Interviewer: A tryptophan on a helix, just past two lysines and a serine, marks the site on our target, an ASCH domain-containing protein.

The target sequence is: MDHVAIMKKSWKLLPKIISGEKKIESRWYKTRCEAWGKVKARDTVYFKDSGEPVTVKAGVSKVMEFKDLDALKVREIIHRYGGKDGIGSSDLEYFCDWAKDKKYCILIFLSHPSYVTPFAVDKAGFGSARAWISIENINRIKIKNNHTKI

The starting minibinder, 74 residues long, is: ETVIEKVLRLLRERGVNLTRDEAMDLLKVVFFGDDGQPPPAPTARLYKIQMEEVVDELSPEERREQRRLLEEYQ

Modelled complex:
């Protein structure tokens, strides 16, 4: 399967994926999310910042899924994997506080990050507030010859 | 003045200086809640309460317009 990860532009994480500093994409939820059980090794993740086209892709080398989390387990995951997720050491406690009430975590290990020719995606039908799309093939949602909603 | 320009101005009156991208990312959290990602940049996260106050000062029409822009921005 192919996936689109929509990133918060202010975090400037796409360069960290390309450089190899960020080797994990994490997603955290109070309830089981759309992506739960859908991301597998050998899938492709396409990355875009909000308001921008897709510019980066990476392969999935491994997926770890955690359920029934409590604040202590959340802290353990963030301290163990936060560096590879691109969380600076000075920000770990802040992130622990944010995630302390999450019950589910998906860690997506990234391989072979590369730039792609930029393309926009059609997000119709996936909910305007969602930051993750899973689809059989990315070509089903590529927008051709379109400057709207890049 | 656009709604985002008003939001940035009201934040500056409270001593909060965000870039447009930081403000847009923080507004997404205020309007839509958490989307499964780690919080916005730590600086923007620290100002969430002030952003909520600013959003509360917007008219219903201004809030609808800002929500529409955030949906398009995503």
């Amino acid at each position: 399967m192919d996936h689109v990860a929509i990133m918060k532009k202010s975090w400037k994480l796409l360069p960290k994926i390309i450089s190899g500093e960020k080797k994990i994409e994490s997603r955290w939820y109070k309830t089981r999310c759309e992506a739960w059980g859908k991301v597998k090794a050998r899938d492709t993740v396409y990355f875009k910042d909000s308001g921008e086209p897709v510019t980066v892709k990476a392969g999935v080398s491994k997926v770890m899924e955690f359920k029934d989390l409590d604040a202590l387990k959340v802290r353990e995951i963030i301290h163990r994997y936060g560096g590879k997720d691109g969380i600076g050491s000075s920000d770990l406690e802040y992130f622990c506080d944010w995630a302390k009430d999450k019950k589910y975590c998906i860690l997506i290990f990234l391989s072979h990050p590369s730039y792609v020719t930029p393309f926009a995606v059609d997000k119709a039908g996936f909910g305007s507030a969602r930051a993750w799309i899973s689809i059989e093939n990315i070509n089903r949602i590529k927008i051709k010859n379109n400057h709207t909603k890049i | 003045e656009t709604v985002i320009e008003k939001v940035l101005r009201l934040l500056r009156e409270r001593g909060v200086n965000l870039t447009r991208d930081e403000a847009m990312d923080l507004l997404k959290v205020v309007f839509f809640g958490d989307d499964g990602q780690p919080p916005p940049a730590p600086t923007a996260r620290l100002y969430k309460i002030q952003m909520e106050e600013v959003v509360d000062e917007l008219s219903p029409e201004e809030r609808r317009e800002q929500r529409r822009l955030l949906e398009e921005y995503q």

How should we read the comparisons?

Designer: The structures are computed and nothing is measured, so every effect on binding is a prediction. Each design is made from the best design so far and compared with it.

Interviewer: Gly36, in a binder loop, makes a backbone-to-backbone hydrogen bond with target Trp28. Judge Gly36Met: does binding drop?

Designer: Yes, predicted binding drops. Methionine rests against target Tyr29, but the Trp28 bond goes, as does binder Gln37's bond to target Ile6. Fitting a side chain here probably shifts the loop.

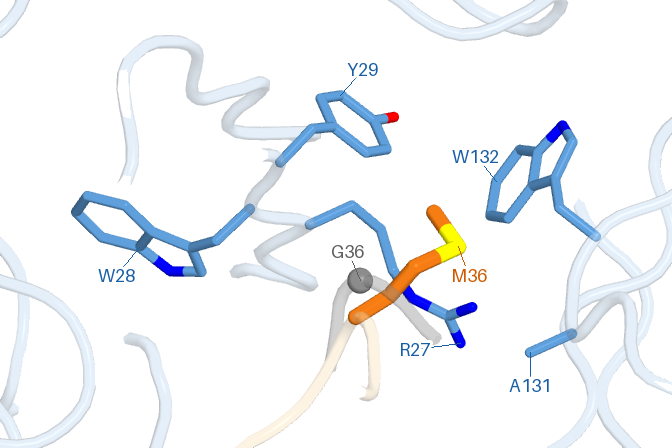
Gly36Met near target Arg27, Trp28 and Tyr29, with the old residue gray, the new one orange and target residues blue. In every panel, a dashed line is a polar contact in that particular model; the text counts only contacts that most of the models share.

Interviewer: Nearby, binder Asp34 forms a salt bridge with target Lys102. Characterise the effect of Asp34Ile.

Designer: Unfavourable: modelled binding suffers. Isoleucine meets target Trp98, but that nonpolar contact apparently cannot repay the lost charge pair.

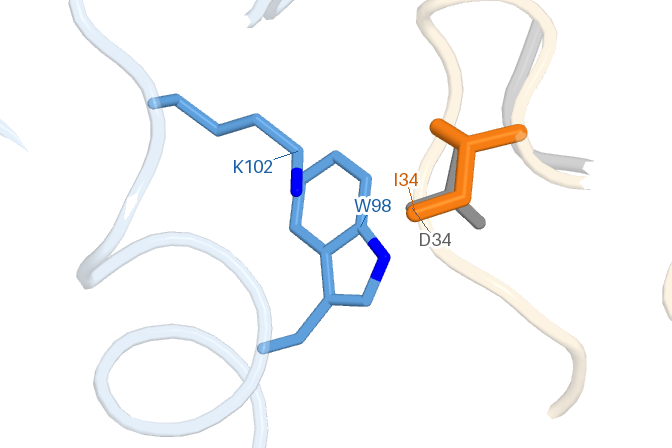
Asp34Ile with target Trp98 and Lys102.

Interviewer: Glu71, in the binder's fourth helix, lies against target Ser128. What's Glu71Gln likely to do to binding?

Designer: Likely nothing, so Glu71 stays. Glutamine only grazes Ser128, which suggests that neither this packing nor the charge matters much.

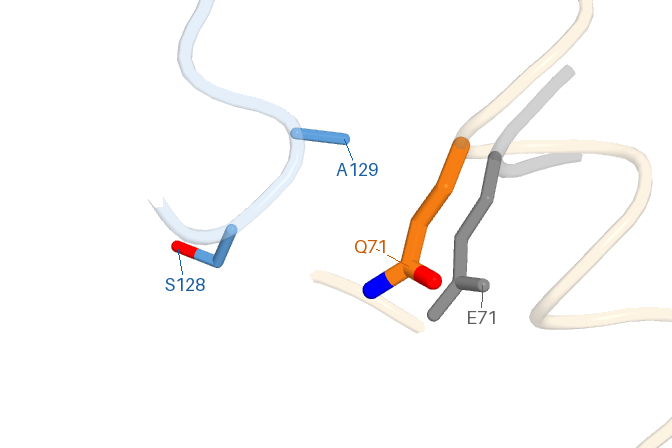
Glu71Gln beside target Ser128 and Ala129.

Interviewer: Lys28, in the binder's second helix, and the terminal Gln74 both hydrogen-bond to target Ser50. Gln74 also bonds to the backbone of target Arg130. Does Lys28Leu/Gln74Gly improve on the best design so far?

Designer: Yes, predicted binding improves, and both replacements carry forward. Leucine leans on target Lys8, while glycine keeps the terminal backbone bonds to target Lys48 and Lys123. The chain end may need only its backbone, but this pair alone cannot assign credit.

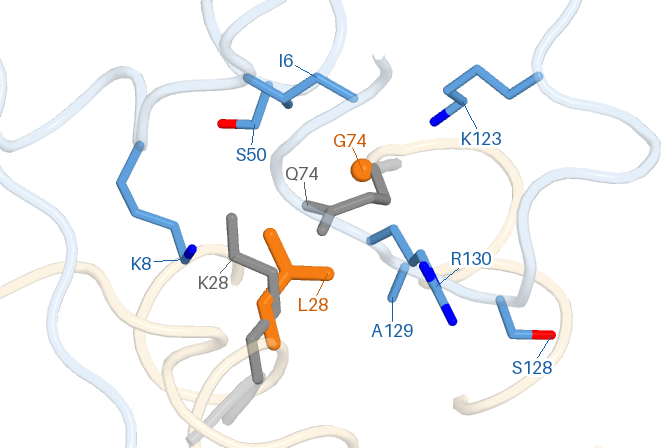
Lys28Leu/Gln74Gly with target Lys8, Ser50, Lys123 and Arg130.

Interviewer: Binder loop residue Arg45 touches target Tyr94 and now forms a salt bridge with target Asp97. If Arg45Glu were made, would binding suffer?

Designer: No, it is actually expected to improve, and Glu45 is kept. Glutamate still touches Tyr94, and binder Asp35 regains a salt bridge with target Lys8. The local contacts don't explain the gain, since the Asp97 pairing disappears.

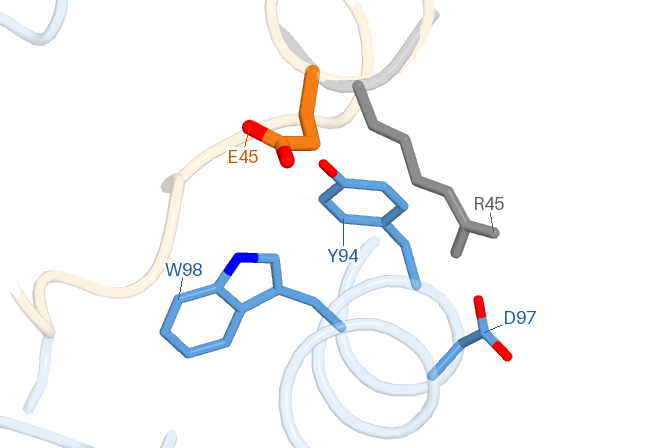
Arg45Glu near target Tyr94, Asp97 and Trp98.

Interviewer: Back to binder Gly36 and its backbone bond with target Trp28. Judge Gly36Phe: does binding drop?

Designer: Yes, predicted binding drops steeply, and no reliable bound arrangement emerges. As with methionine, the likely trouble is that the loop needs glycine's small size or backbone freedom.

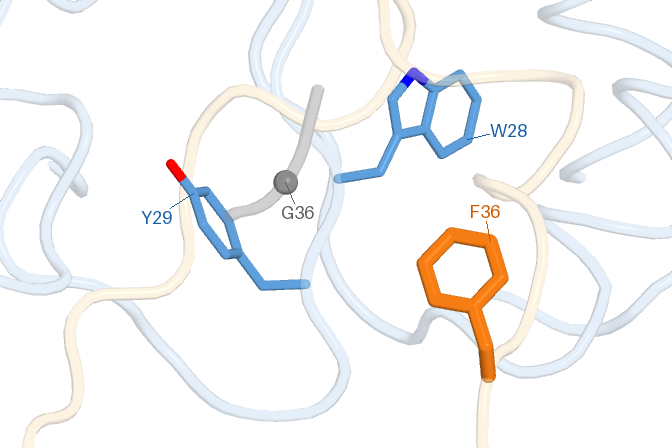
Gly36Phe laid onto the earlier design's pose, beside target Trp28 and Tyr29.

Interviewer: Binder Pro38 nestles against target Trp28, Phe95 and Trp98. How would you characterise Pro38Tyr?

Designer: Unfavourable: computed binding weakens. Tyrosine keeps Phe95, reaches target Trp11 and Leu13 and hydrogen-bonds to target Asp85, but leaves Trp28 and Trp98. Proline's compact ring seems to fit this aromatic cluster better.

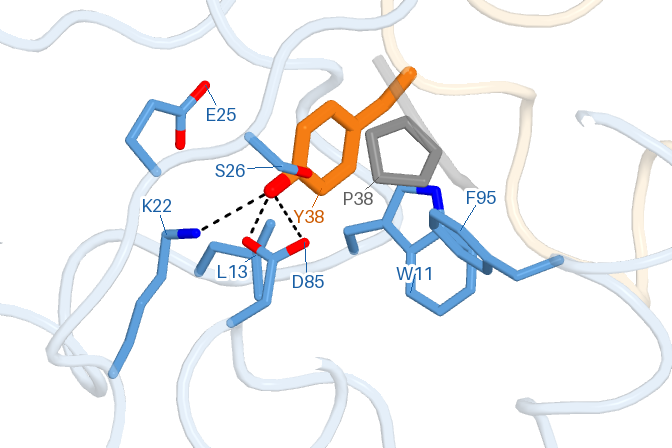
Pro38Tyr among target Trp11, Leu13, Asp85 and Phe95.

Interviewer: Asp25, in the binder's second helix, touches target Lys8 and hydrogen-bonds to the target's Lys9 and Ser10 backbone and Ser10 side chain. Binder Tyr73 lies on target Ser50 and Gly51, with a backbone bond to the latter. What is the effect of Asp25Tyr/Tyr73Gln?

Designer: Very unfavourable: predicted binding suffers badly. The complex is too uncertain to read contacts from, and this design alone cannot say which replacement is responsible.

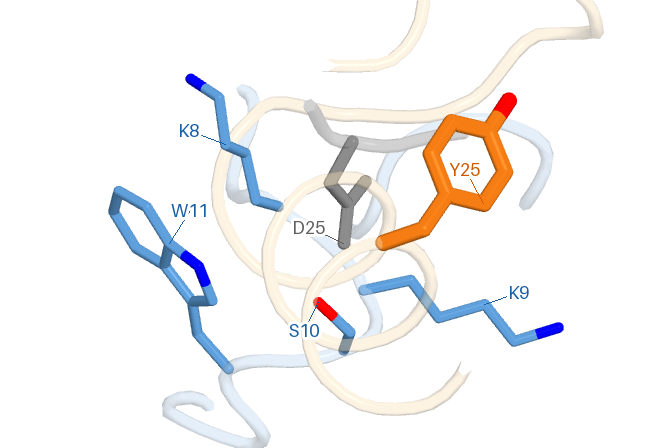
Asp25Tyr laid onto the earlier design's pose, near target Lys8, Lys9 and Ser10.

Interviewer: Binder Asp21, a helical turn before Asp25, contacts target Lys9. What's Asp21Ser likely to do?

Designer: Likely nothing to binding, and Asp21 remains. Serine only brushes target Lys9 and Ser10, so this contact appears dispensable.

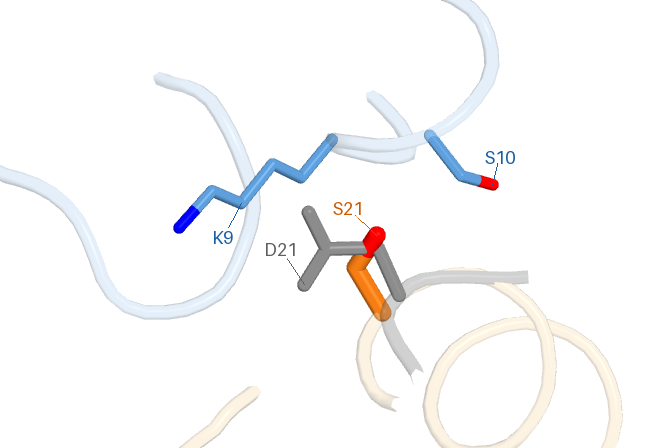
Asp21Ser beside target Lys9 and Ser10.

Interviewer: Take Asp25Tyr alone, where the binder's aspartate bonds to target Lys9 and Ser10. Does it bind better than the best design so far?

Designer: No, predicted binding declines sharply. Tyrosine still touches target Lys8 but makes none of aspartate's hydrogen bonds. A small carboxylate probably suits the backbone amides at the start of this target helix, and losing it could account for the paired design's result too.

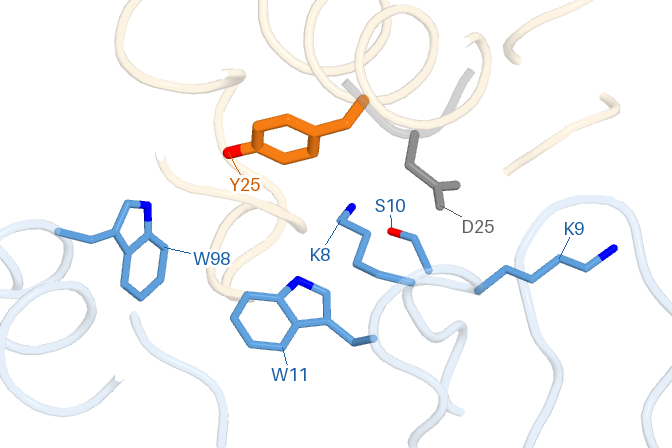
Asp25Tyr with target Lys8, Lys9, Ser10 and Trp11.

Interviewer: Pro40, in the binder's loop, sits against target Trp11. Would binding suffer with Pro40Val?

Designer: Yes, it is expected to suffer. Valine touches both Trp11 and target Leu13, but binder Gln37 loses contact with target Met7 and Trp11. Proline's rigidity may help position its neighbours.

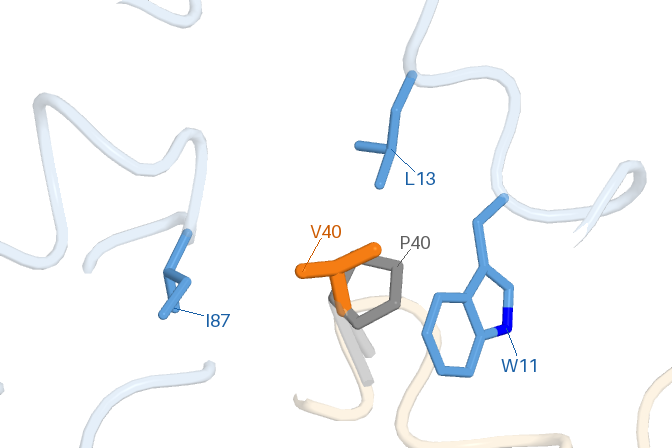
Pro40Val near target Trp11, Leu13 and Ile87.

Interviewer: Binder Ala41 skims target Asp91 and Tyr94, and binder Glu45 rests on that same tyrosine. Tell me whether Ala41Leu/Glu45Pro improves affinity.

Designer: No, predicted affinity drops. Leucine meets target Trp11 and Tyr94, while proline finds no lasting contact and binder Gln37 again leaves target Met7 and Trp11. The loop may be rearranging, though neither replacement can be singled out.

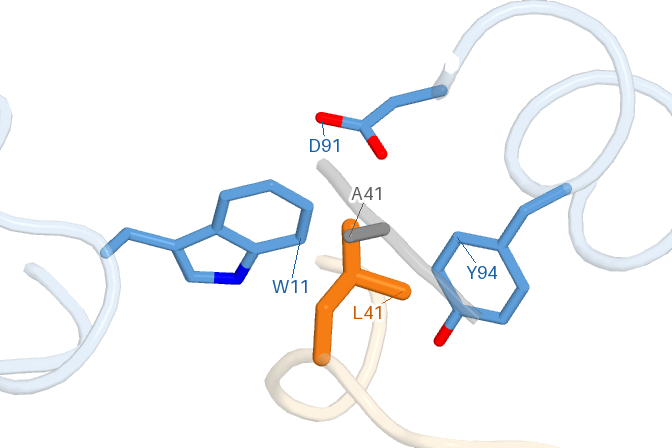
Ala41Leu, with the old binder laid onto the new pose, near target Trp11, Asp91 and Tyr94.

Interviewer: Binder loop residue Asp35 has its salt bridge with target Lys8 and touches target Ala131. Judge Asp35Gly: does binding drop?

Designer: No, predicted binding climbs, and Gly35 carries forward. Glycine itself hardly meets the target, but binder Gln37 now hydrogen-bonds to Lys8, binder Asp25 bonds to target Ser50, and binder Ala44 reaches target Trp11. A more pliable loop may let these residues settle in.

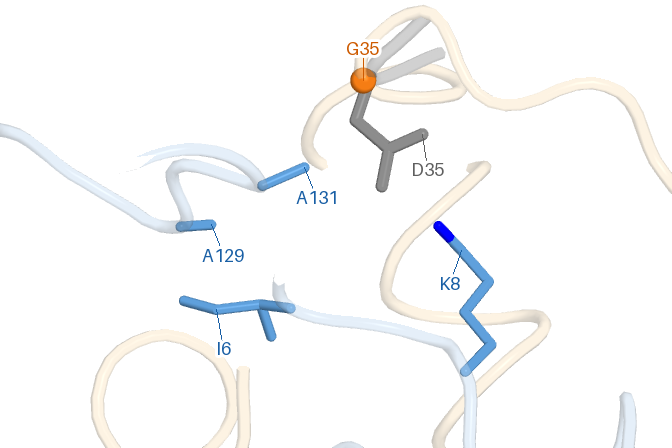
Asp35Gly with target Ile6, Lys8, Ala129 and Ala131.

Interviewer: Binder Asp25 now bonds to target Lys9, Ser10 and Ser50. Characterise the effect of Asp25Glu.

Designer: Strongly unfavourable: modelled binding is far weaker. Glutamate keeps the charge and the bonds to Lys9 and Ser10, but loses Ser50, while binder Asp21 and Val29 part from target Lys9 and Lys8, respectively. The extra carbon plausibly displaces the binder's helix.

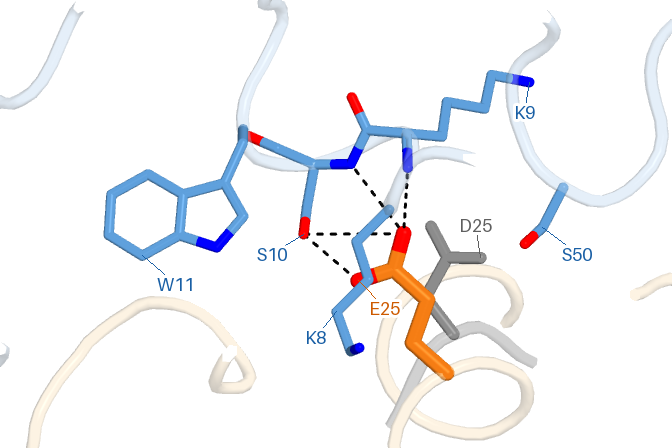
Asp25Glu near target Lys8, Lys9, Ser10 and Ser50.

Interviewer: Binder Gly74 holds target Lys48 and Lys123 through its backbone. What's Gly74Gln, which restores the starting residue, likely to do to binding?

Designer: Likely diminish it. Glutamine keeps those bonds, touches target Ile6 and bonds to the backbone of target Ala129 and Arg130. However, binder Pro40 loses target Leu13, and binder Ala44 loses target Trp11. A side chain here may disturb the fit elsewhere, which suggests glycine contributes to the earlier paired gain.

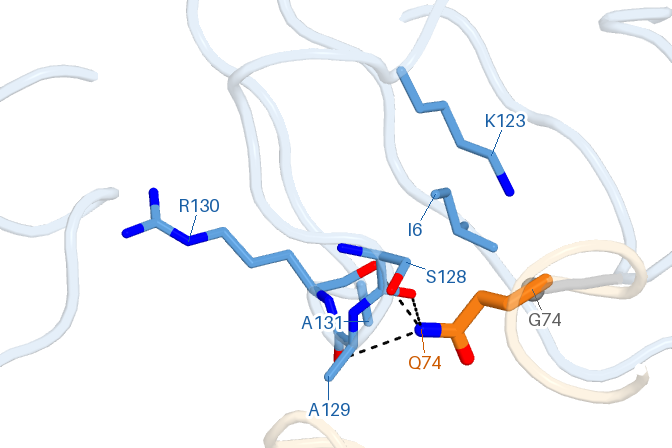
Gly74Gln with target Ile6, Lys123, Ala129 and Arg130.

Interviewer: Consider Asp25Gln, at the binder position bonded to target Lys9, Ser10 and Ser50. Is binding improved over the best design so far?

Designer: No, computed binding declines greatly. Glutamine loses those hydrogen bonds and only grazes target Lys8, Lys9 and Ser10. Together with tyrosine and glutamate, this points to a need for aspartate's short reach, probably along with its charge.

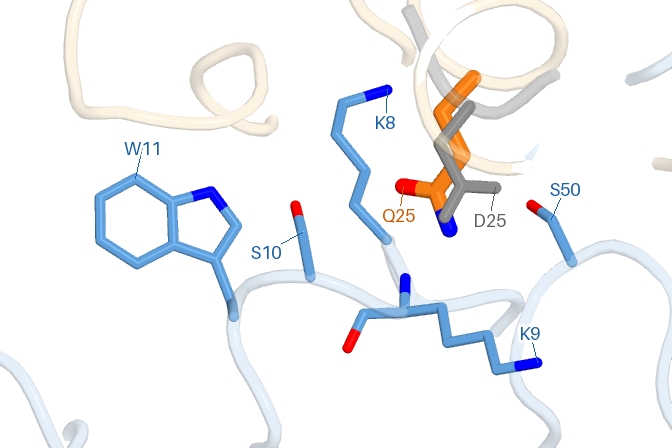
Asp25Gln beside target Lys8, Lys9, Ser10 and Ser50.

Interviewer: Binder Ala41 is still only lightly in touch with target Asp91 and Tyr94. If Ala41Arg were made, would binding suffer?

Designer: Yes, it is predicted to suffer. Arginine merely brushes Asp91, forming no salt bridge, and binder Ala44 loses target Trp11. The added bulk may unsettle the loop for little return.

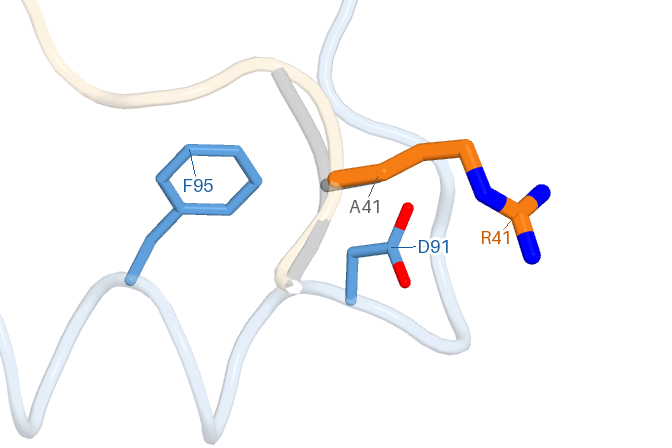
Ala41Arg near target Asp91 and Phe95.

Interviewer: Which design is best overall?

Designer: The one carrying Lys28Leu/Asp35Gly/Arg45Glu/Gln74Gly. It is predicted to bind far better than the starting design, and its interface is modelled with confidence.

Its sequence is: ETVIEKVLRLLRERGVNLTRDEAMDLLLVVFFGDGGQPPPAPTAELYKIQMEEVVDELSPEERREQRRLLEEYG

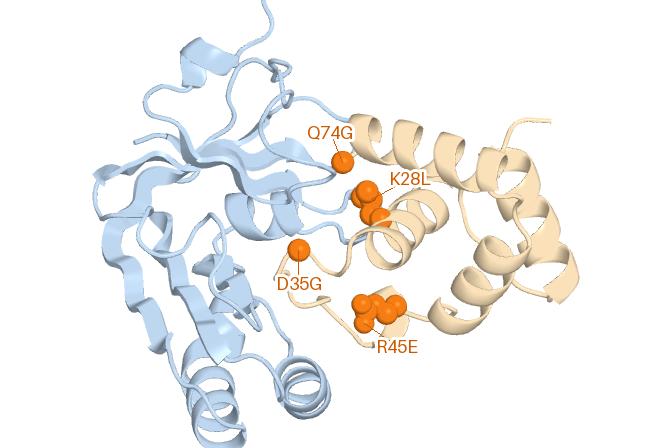
The whole final complex, with the target pale blue, the binder pale orange and side chains that differ from the start as orange spheres.

Interviewer: So what does this target want from a binder?

Designer: The predictions favour aspartate at binder position 25, hydrogen-bonded to target Lys9 and Ser10. Even glutamate is a poor substitute.

They also favour a binder loop that is pliable in one stretch and rigid in the next. That means glycines at 35 and 36, the latter bonding to target Trp28, then prolines at 38 and 40 against the aromatic surface of target Trp11, Trp28, Phe95 and Trp98. Flanking these, binder Asp34 pairs with target Lys102, and glutamate is preferred to arginine at 45, for reasons that remain unclear.

At the binder's end, Gly74 holds target Lys48 and Lys123 by backbone alone. Binder positions 21 and 71 tolerate the polar replacements tried, while Leu28's own contribution is unresolved.

The predictions argue against bulky residues at 36, longer side chains at 25, isoleucine at 34, arginine at 41 and giving up either proline. Here a larger side chain often gains contacts of its own while costing others across the interface.